Sequence changes in a nanobody directed at the methyltransferase RsmD, and their predicted effects on binding

The target is the 16S rRNA (guanine(966)-N(2))-methyltransferase RsmD from an unclassified member of the Acetobacteraceae, an enzyme that methylates one guanine of ribosomal RNA; the sequence shown may be a single domain of it. The binder is a nanobody of 113 residues. All structures and binding outcomes described here are computed predictions; none has been measured. Residues are numbered sequentially along each chain as shown.

Target sequence: MSLRISGGSFKNLHLNTPPGRETRPTSERARSAIFDMLRFASWGGETLFTGTVLDGFAGTGALGLEALSRGCASAYFFEKNAKALKALTMNIERCKMAEKVRLFASDILRPPIFKKSWGMPLPNLIFLDPPYGKNLIPKSLAALKKAGWLEHPDLLIVGETGEDEIFKNVLSADNLLEERRFGAAMVRFWHPNKS
Starting binder sequence: QVQLVESGGGLVQPGRSLRLSCAASGYISYHNISAWYRQAPGKQRELVASIFDGGITLYADSVKGRFTISRDNGKNTVYLQMNSLKPEDTAVYYCNVDLERYWGQGTQVTVSS

A model of the two together, with the target as the first chain:
């Protein structure tokens, strides 16, 4: 079964993945559950889906494209792997979302300084789904903060790690909204600019 | 306010080479990806090659090893070197900047004996 968008305006659109790989059902279910929480949890709401999303470790773009399908106005994608970039660009085309997307073929640990001149707003929703076990979420947050990406007053960050990975919150404890396990993943939600 | 002008197309025999150029004019505030697409008669437009800021390149399987995309940022120009041309490479070739945001008018490439 291929990887697909689970809700929104292009629900069931199949995403390109590397040849010979099966789309994992748990991954699709986890994504759907994350987006249900973003919409329905007491700390969430439909207004999250009116702004701009950043998909920091985009891969095929499943998280950022799901957010666009569910109403986000625009998206930033970071991805540095050539095979993933090929799949990502094909998926953006299939969703017909190219005009709403800015893609950076670079390491999120060295992001460009945010520029209002790009004509797309600061993200109010950020997904960080790095390879597990490399402490990349804290490093990504530090780099993004230094480059001016974390400044939206209502910013919500979603971070994913493996269940065996010791994750220490590098943000204030008051910024953590929720932790939840989805299969082999631990997902955390923050409002870094609210207390 | 960005204009893209393609050049270098034409009629060539199989096995020969062409070099396409795409010159951009105007200001591009976020220029992360440039690409060449092509559309043959009766077919959908397809990606041929992409080049990202920082130098990563992607190619369609049908042209890998024969075509080379490159960029000269000093001249704001993207190139497609097309070697070992085949009749199935016949198409209108379009320059594209910033995914699908800016497009050129297209240049015809015809490969026939």
């Amino acid at each position: 079964m291929s990887l697909r968008i689970s809700g929104g305006s292009f629900k069931n659109l199949h995403l390109n993945t590397p040849p010979g790989r099966e789309t994992r059902p748990t991954s699709e279910r986890a994504r759907s559950a994350i987006f249900d929480m973003l919409r329905f949890a007491s700390w969430g709401g439909e207004t999250l889906f009116t702004g701009t999303v950043l998909d920091g470790f985009a891969g095929t773009g499943a998280l950022g494209l799901e957010a666009l399908s569910r109403g986000c106005a625009s998206a930033y994608f970071f991805e540095k792997n050539a095979k993933a970039l090929k799949a990502l660009t094909m998926n953006i085309e299939r969703c017909k979302m190219a005009e709403k997307v800015r893609l950076f073929a670079s390491d999120i640990l060295r992001p460009p300084i945010f520029k209002k001149s790009w004509g797309m707003p600061l993200p109010n929703l950020i997904f960080l789904d790095p390879p597990y076990g490399k402490n990349l979420i804290p490093k990504s947050l530090a780099a993004l903060k230094k480059a001016g990406w974390l400044e939206h007053p209502d910013l919500l960050i979603v971070g994913e790690t493996g269940e065996d990975e010791i994750f220490k919150n590098v943000l204030s404890a008051d910024n953590l909204l929720e932790e939840r396990r989805f299969g082999a993943a631990m997902v955390r939600f923050w409002h870094p600019n609210k207390s | 306010q960005v204009q893209l002008v393609e050049s270098g197309g034409g009629l060539v025999q199989p096995g020969r080479s062409l070099r396409l150029s795409c010159a951009a004019s105007g200001y591009i505030s976020y220029h992360n990806i440039s690409a060449w697409y092509r559309q043959a008669p009766g077919k959908q437009r397809e990606l041929v090659a992409s080049i990202f800021d920082g130098g990563i390149t992607l190619y369609a399987d049908s042209v890998k090893g024969r075509f080379t995309i490159s960029r000269d940022n000093g001249k704001n120009t993207v190139y497609l070197q097309m070697n070992s041309l085949k009749p199935e490479d016949t198409a209108v070739y379009y320059c594209n900047v910033d995914l699908e945001r800016y497009w050129g008018q297209g240049t015809q490439v015809t490969v026939s004996s």

In the modelled complex, the starting design sits across a groove between target helices and strands. From CDR2, binder Phe52, Ile56 and Leu58 cover a largely hydrophobic patch formed by target Ala82, Leu85, Leu103 and Ala105, with Lys86 at its edge. Binder Asp61 forms a salt bridge with target Lys86. From CDR1, the side chain of binder Asn32 hydrogen-bonds to the backbone of target Leu103, while Tyr30 lies against target Arg102 and Trp118. In CDR3, binder Leu99 meets target Ile92 and Val101, and binder Glu100 rests beside target Glu93 and Ala98. Framework Tyr37 hydrogen-bonds to target Glu93.

1. Design 1 changes the starting design by S29V + N32L + L99F. If these changes are made, binding to the target is likely to be poorer. Before them, binder Asn32 holds the backbone of target Leu103 and binder Leu99 fills a space beside target Ile92 and Val101, while Ser29 has only marginal contact with target Trp118. The variant yields no interface the model can trust, so its new contacts are unknown. One plausible factor is that Leu32 cannot form the hydrogen bond that Asn32 makes. The starting design remains the best design so far.

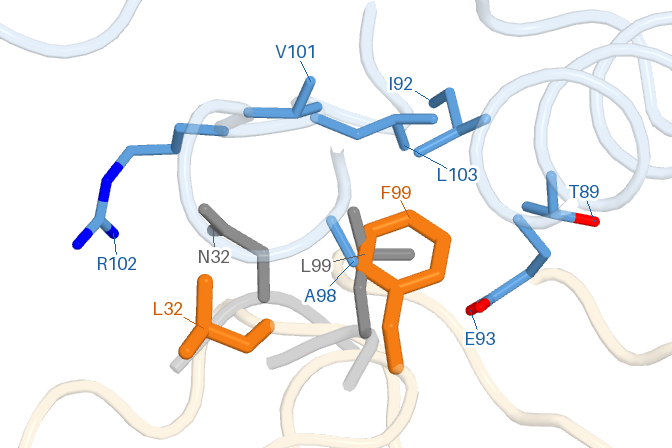
Close-up of L99F and N32L near target Ile92, Val101 and Leu103, with the old side chains in gray, the new ones in orange and the target's residues in blue. In every panel, a dashed line is a polar contact in that particular model; the text follows the consensus of the predictions, so the two can differ.

2. Design 2 applies L58I + E100R to the starting design. Due to L58I + E100R, the predicted interaction is reinforced. Binder Ile58 keeps its contact with target Lys86 but gives up the one Leu58 has with Ala82. Binder Arg100 stays against target Glu93 and Ala98, where Glu100 sat before. The exchange of charge offers a likely reason: two acidic side chains no longer face each other, and a positive one now lies near Glu93. The two changes are not separated, so the share of each is open. Design 2 becomes the best design so far.

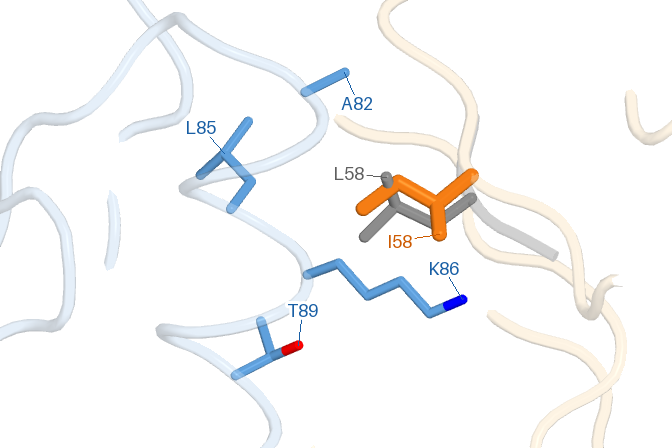
Close-up of L58I, with target Ala82, Leu85, Lys86 and Thr89.

3. Design 3 adds I33Y + D53G + R101K to the best design so far. Were the binder to take on these changes, the predicted result would be a loss of binding. Binder Ile33 touches target Leu103, and Asp53 has no lasting contact. Binder Arg101 lies along target Glu99 and its side chain hydrogen-bonds to that residue's backbone, despite the like charge of target Arg102 nearby. The variant's own interface is not predicted with confidence. Lysine keeps the positive charge but has fewer hydrogen-bonding groups than arginine, which may matter here. Design 2 is retained.

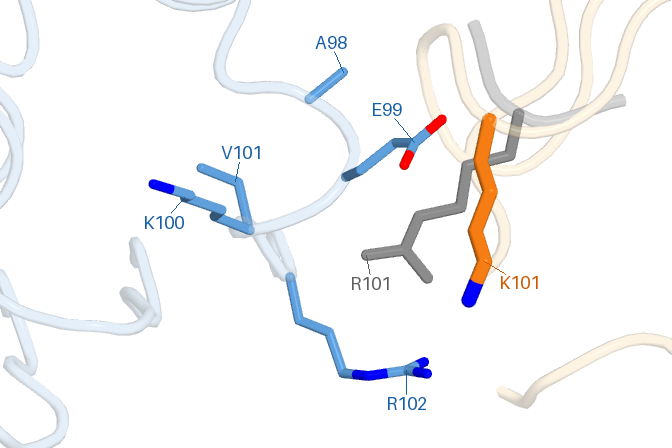
Close-up of R101K, with target Glu99 and Arg102 among the residues drawn.

4. Design 4 adds I33H + D53T + I58E to the best design so far. The sequence containing these changes is predicted to bind the target much more loosely. Binder Ile33 and Ile58 contact target Leu103 and Lys86 respectively, whereas Asp53 is not engaged. What replaces these contacts cannot be read from the model. A glutamate at 58 could in principle attract Lys86, but it also brings a charge to the edge of a hydrophobic patch, a probable cost. Design 2 is retained.

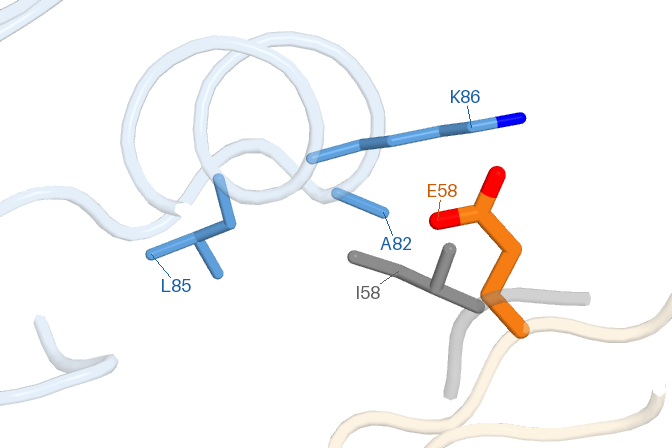
Close-up of I58E, with target Ala82, Leu85 and Lys86.

5. Design 5 adds I58P + R101A to the best design so far. Binding to the target is what is examined for the I58P + R101A variant, and the predicted result is a large loss relative to the running best. Binder Ile58 lies on target Lys86, and binder Arg101 holds the backbone of target Glu99. No dependable arrangement is predicted afterwards. Alanine at 101 has neither the charge nor the hydrogen-bonding groups of arginine, a likely contributor, though the effect of proline at 58 is not isolated. Design 2 is retained.

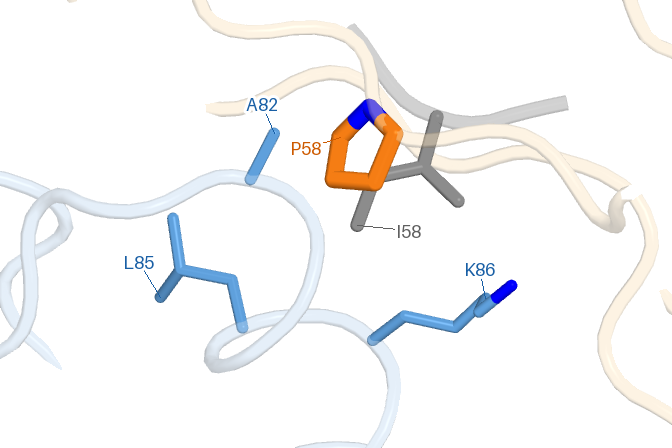
Close-up of I58P, with target Ala82, Leu85 and Lys86.

6. Design 6 adds N32S + I58T + L99G to the best design so far. From what the model says, this combination likely diminishes binding severely. It affects three contact points at once: binder Asn32 at the backbone of target Leu103, Ile58 at Lys86, and Leu99 among Ile92, Ala98 and Val101. The model does not settle on an interface for the variant. Glycine has no side chain with which to fill the space held by Leu99, so lost hydrophobic contact is a reasonable suspect. Design 2 is retained.

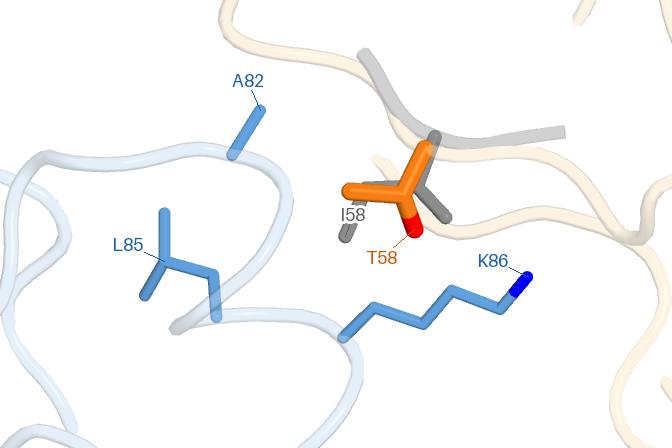
Close-up of I58T, with target Ala82, Leu85 and Lys86.

7. Design 7 adds F52V + R101K to the best design so far. If these changes are made, binding to the target is likely to be much poorer. Binder Phe52 is central to the CDR2 contact, reaching target Leu85, Leu103 and Ala105, while Arg101 binds along Glu99. The variant's contacts remain uncertain. Valine is hydrophobic but much smaller than phenylalanine and has no ring, so it probably covers less of this patch. R101K also occurs in design 3, again in company, so its own effect stays unresolved. Design 2 is retained.

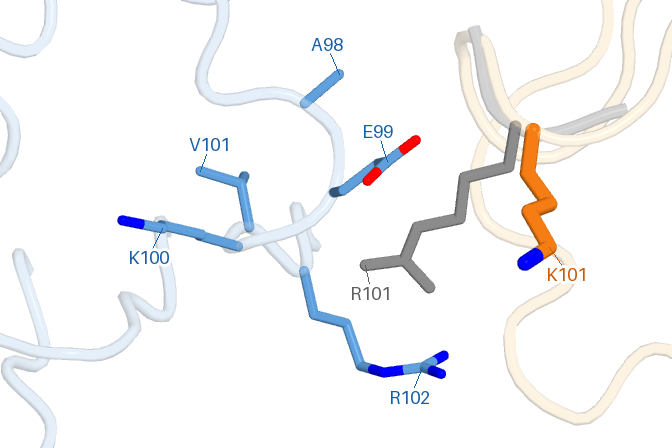
Close-up of R101K, with the variant laid onto the earlier design's pose, near target Glu99 and Arg102.

8. Design 8 adds F52L + L99S + R100H to the best design so far. Due to F52L + L99S + R100H, the predicted interaction is badly undermined. Before the changes, binder Phe52 covers target Leu85, Leu103 and Ala105; Leu99 touches Ile92, Ala98 and Val101; and Arg100 lies by Glu93 and Ala98. No new set of contacts can be assigned reliably. The likeliest common thread is reduced hydrophobic contact, since leucine lacks the aromatic ring of Phe52 and serine is small and polar. Design 2 is retained.

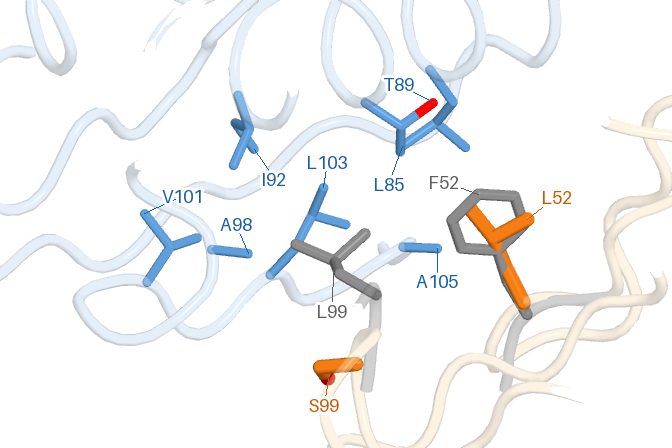
Close-up of L99S and F52L, with the variant laid onto the earlier design's pose, near target Leu85, Val101, Leu103 and Ala105.

9. Design 9 adds S29D + N32I + L99P to the best design so far. Were the binder to take on these changes, the predicted result would be an improvement in binding. Binder Asp29 gains a salt bridge with target Lys115 and a hydrogen bond to Trp118, where Ser29 had no steady partner. Binder Ile32 gives up the hydrogen bond to the backbone of Leu103 and makes only slight contact with Arg102; Pro99 keeps Ala98 but leaves Ile92 and Val101. The binder also shifts, bringing Leu47 onto Glu93 and Arg100 onto Glu99. The new opposite-charge pair is a plausible source of the gain, though no single change can be credited. Design 9 becomes the best design so far.

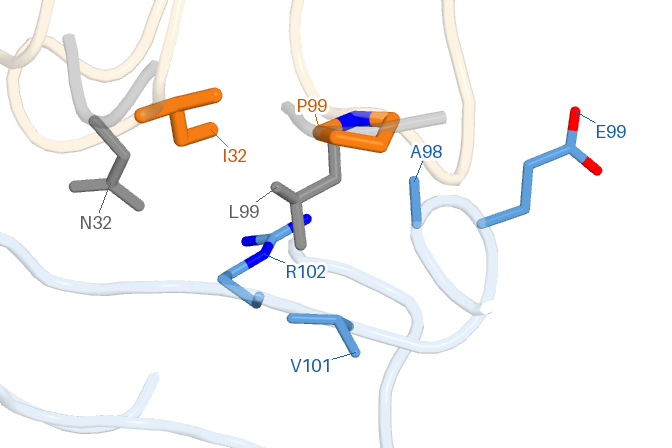
Close-up of L99P and N32I, with the old binder laid onto the new pose, near target Ala98, Glu99, Val101 and Arg102.

10. Design 10 adds I33R + S34M + G54N to the best design so far. The sequence containing these changes is predicted to bind the target much more tightly. The side chain of binder Asn54 hydrogen-bonds to the backbone of target Ala105, which Gly54 cannot do. Binder Arg33 loses the contact of Ile33 with Leu103, and Met34 touches nothing steadily. As the pose shifts, the backbone of binder Pro99 bonds to Arg102, its ring meets Trp118, and Arg101 reaches the backbone of Ala98; the salt bridge from binder Asp98 to Arg102 is lost. The added hydrogen bonds may explain part of the gain, but the contributions of positions 33 and 34 are unclear. Design 10 becomes the best design so far.

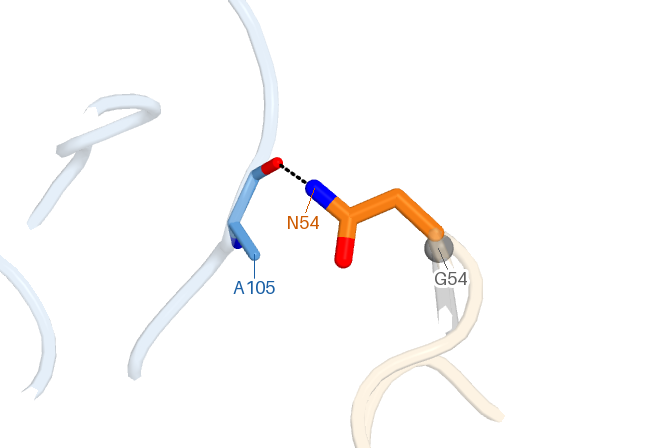
Close-up of G54N, with target Ala105.

11. Design 11 adds D29G + F52I to the best design so far. Binding to the target is what is examined for the D29G + F52I variant, and the predicted result is a large loss relative to the running best. Binder Asp29 pairs with target Lys115, and Phe52 spans Leu85, Leu103 and Ala105. The variant's interface is too uncertain to describe. Glycine removes the charge that pairs with Lys115, and isoleucine removes the aromatic ring; either or both may be responsible. Design 10 is retained.

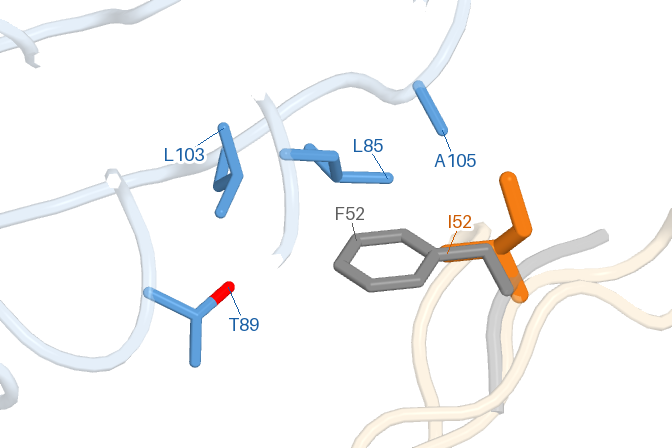
Close-up of F52I, with the variant laid onto the earlier design's pose, near target Leu85, Leu103 and Ala105.

12. Design 12 adds I32V + I58Q + R100K to the best design so far. From what the model says, this combination likely diminishes binding greatly. Here the contacts can be followed. Binder Gln58 gains hydrogen bonds to Thr89 and the backbone of Leu85, and Lys100 keeps the bond Arg100 makes to the backbone of Ser117. Yet Val32 loses the contact of Ile32 with target Phe104, Gln58 loses packing against Leu85 and Lys86, and binder Arg101 loses its salt bridge with Glu99. The new polar contacts apparently do not make up for these losses. Design 10 is retained.

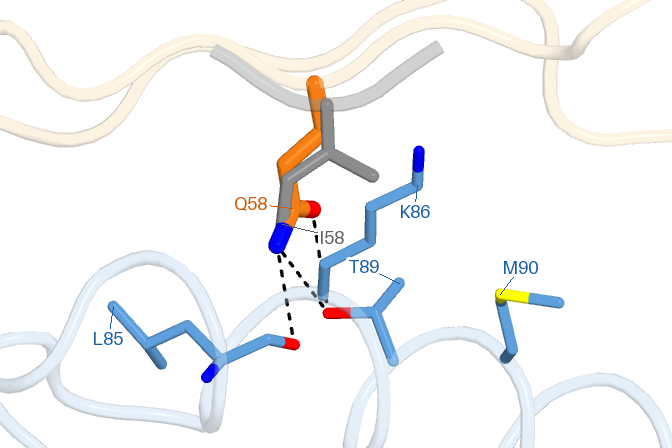
Close-up of I58Q, with target Leu85, Lys86 and Thr89 among the residues drawn.

13. Design 13 adds I32M + I58L to the best design so far. If these changes are made, binding to the target is likely to be much poorer. Both replacements are hydrophobic, but binder Met32 loses target Phe104 and Leu58 loses Leu85, keeping Lys86 and Thr89. The pose moves: binder His31 takes up contact with Phe104 and Pro112, while Pro99 loses Arg102 and Trp118, and Arg101 loses the backbone of Ala98. Hydrophobic character alone thus seems insufficient, and side-chain shape may matter at these positions. Design 10 is retained.

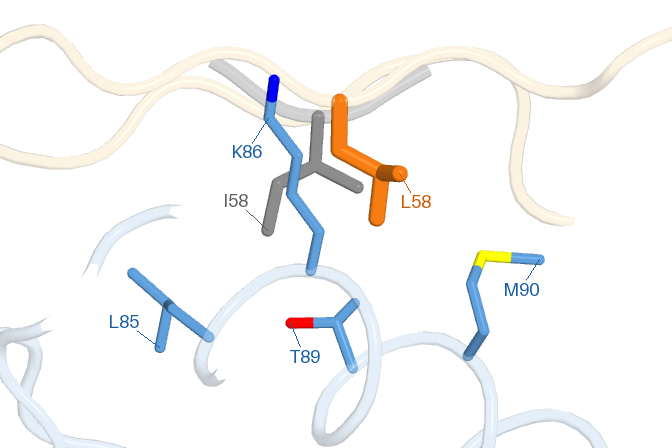
Close-up of I58L, with target Leu85, Lys86 and Thr89 among the residues drawn.

14. Design 14 adds Y30F + I56V + T57M to the best design so far. Due to Y30F + I56V + T57M, the predicted interaction is undermined. Binder Val56 keeps the contacts of Ile56 with target Ala82 and Leu85, and position 57 contributes little before or after. Binder Phe30, however, no longer meets Pro112 and Trp118 as Tyr30 does, and the shifted pose costs the CDR3 contacts with Arg102, Trp118 and Ala98. The missing tyrosine hydroxyl may play a part, but the contacts do not prove it. Design 10 is retained.

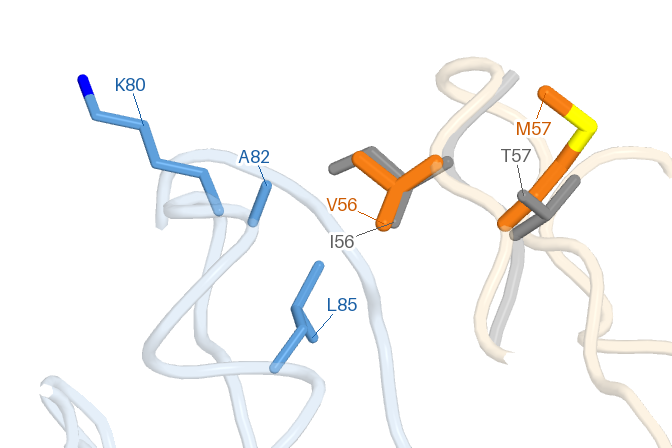
Close-up of I56V and T57M, with target Lys80, Ala82 and Leu85.

15. Design 15 adds Y30W + I32D + P99L to the best design so far. Were the binder to take on these changes, the predicted result would be a severe loss of binding. Binder Trp30 has no steady partner, Asp32 leaves target Phe104, and Leu99 exchanges Arg102 and Trp118 for Val101 and Leu103. Binder Asp98 regains a salt bridge with Arg102, but Gln44 loses Lys96, Leu47 loses Glu93 and Ile58 loses Thr89. Placing a charged aspartate where Ile32 met an aromatic ring is a likely cost, among several. Design 10 is retained.

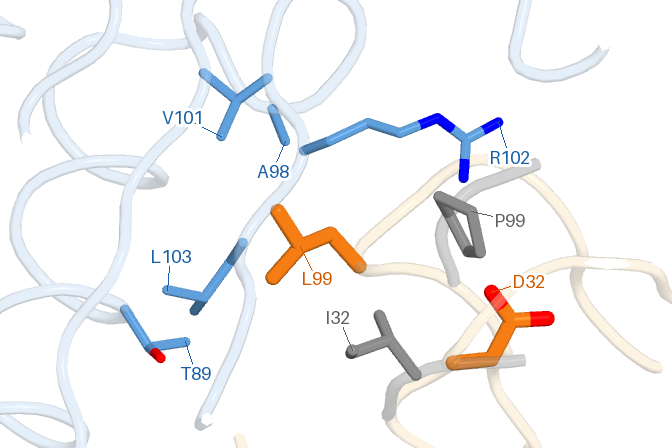
Close-up of P99L and I32D, with the old binder laid onto the new pose, near target Val101, Arg102 and Leu103.

16. Design 16 adds D29Y + F52Y + P99A to the best design so far. The sequence containing these changes is predicted to bind the target far more loosely. The changes fall on the salt bridge of binder Asp29 with Lys115, the hydrophobic contact of Phe52, and the link of Pro99 to Arg102 and Trp118. The model gives no firm picture of what follows. Tyrosine at 52 keeps a ring but adds a polar hydroxyl, and tyrosine at 29 cannot supply the negative charge; both are possible causes. Design 10 is retained.

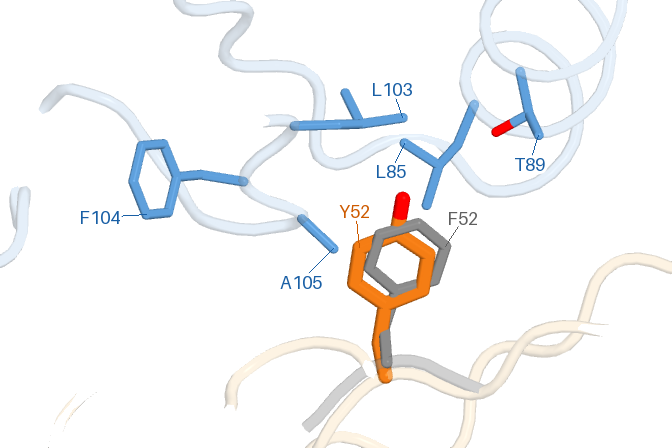
Close-up of F52Y, with the variant laid onto the earlier design's pose, near target Leu85, Leu103 and Ala105.

Design 10 is therefore the overall best, predicted to bind far better than the starting design, with an interface the model places confidently.

Final binder sequence: QVQLVESGGGLVQPGRSLRLSCAASGYIDYHIRMAWYRQAPGKQRELVASIFDNGITIYADSVKGRFTISRDNGKNTVYLQMNSLKPEDTAVYYCNVDPRRYWGQGTQVTVSS

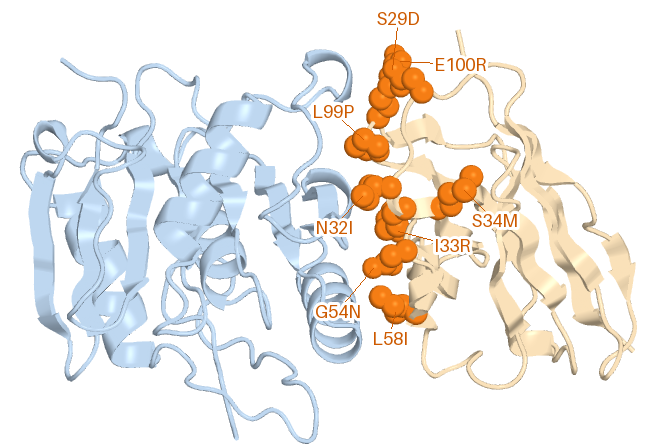
The whole final complex, with the target in pale blue, the binder in pale orange and the side chains that differ from the starting design as orange spheres.

What this target wants from a binder, as far as the predictions go, is a hydrophobic CDR2 flanked by well-placed charges and hydrogen bonds. Phenylalanine at binder position 52 is favored over target Leu85, Leu103 and Ala105: valine, leucine, isoleucine and tyrosine all appear in much poorer designs, though always alongside other changes. Isoleucine is favored at 58, where acidic, polar, proline and leucine replacements accompany losses, and position 56 suits a branched hydrophobic residue. Asn54 adds a useful hydrogen bond to the backbone of Ala105.

In CDR1, the predictions favor aspartate at 29 to pair with Lys115, tyrosine at 30 beside Pro112 and Trp118, and isoleucine at 32 against Phe104. In CDR3, they favor proline at 99 in the final pose and arginine at 100 and 101, near the backbone of Ser117 and the acidic Glu99. An acidic residue at 100 is best avoided near Glu93, as are small replacements at 99. Because no change was tested alone, these preferences describe combinations more securely than single residues, and the roles of Arg33 and Met34 remain unexplained.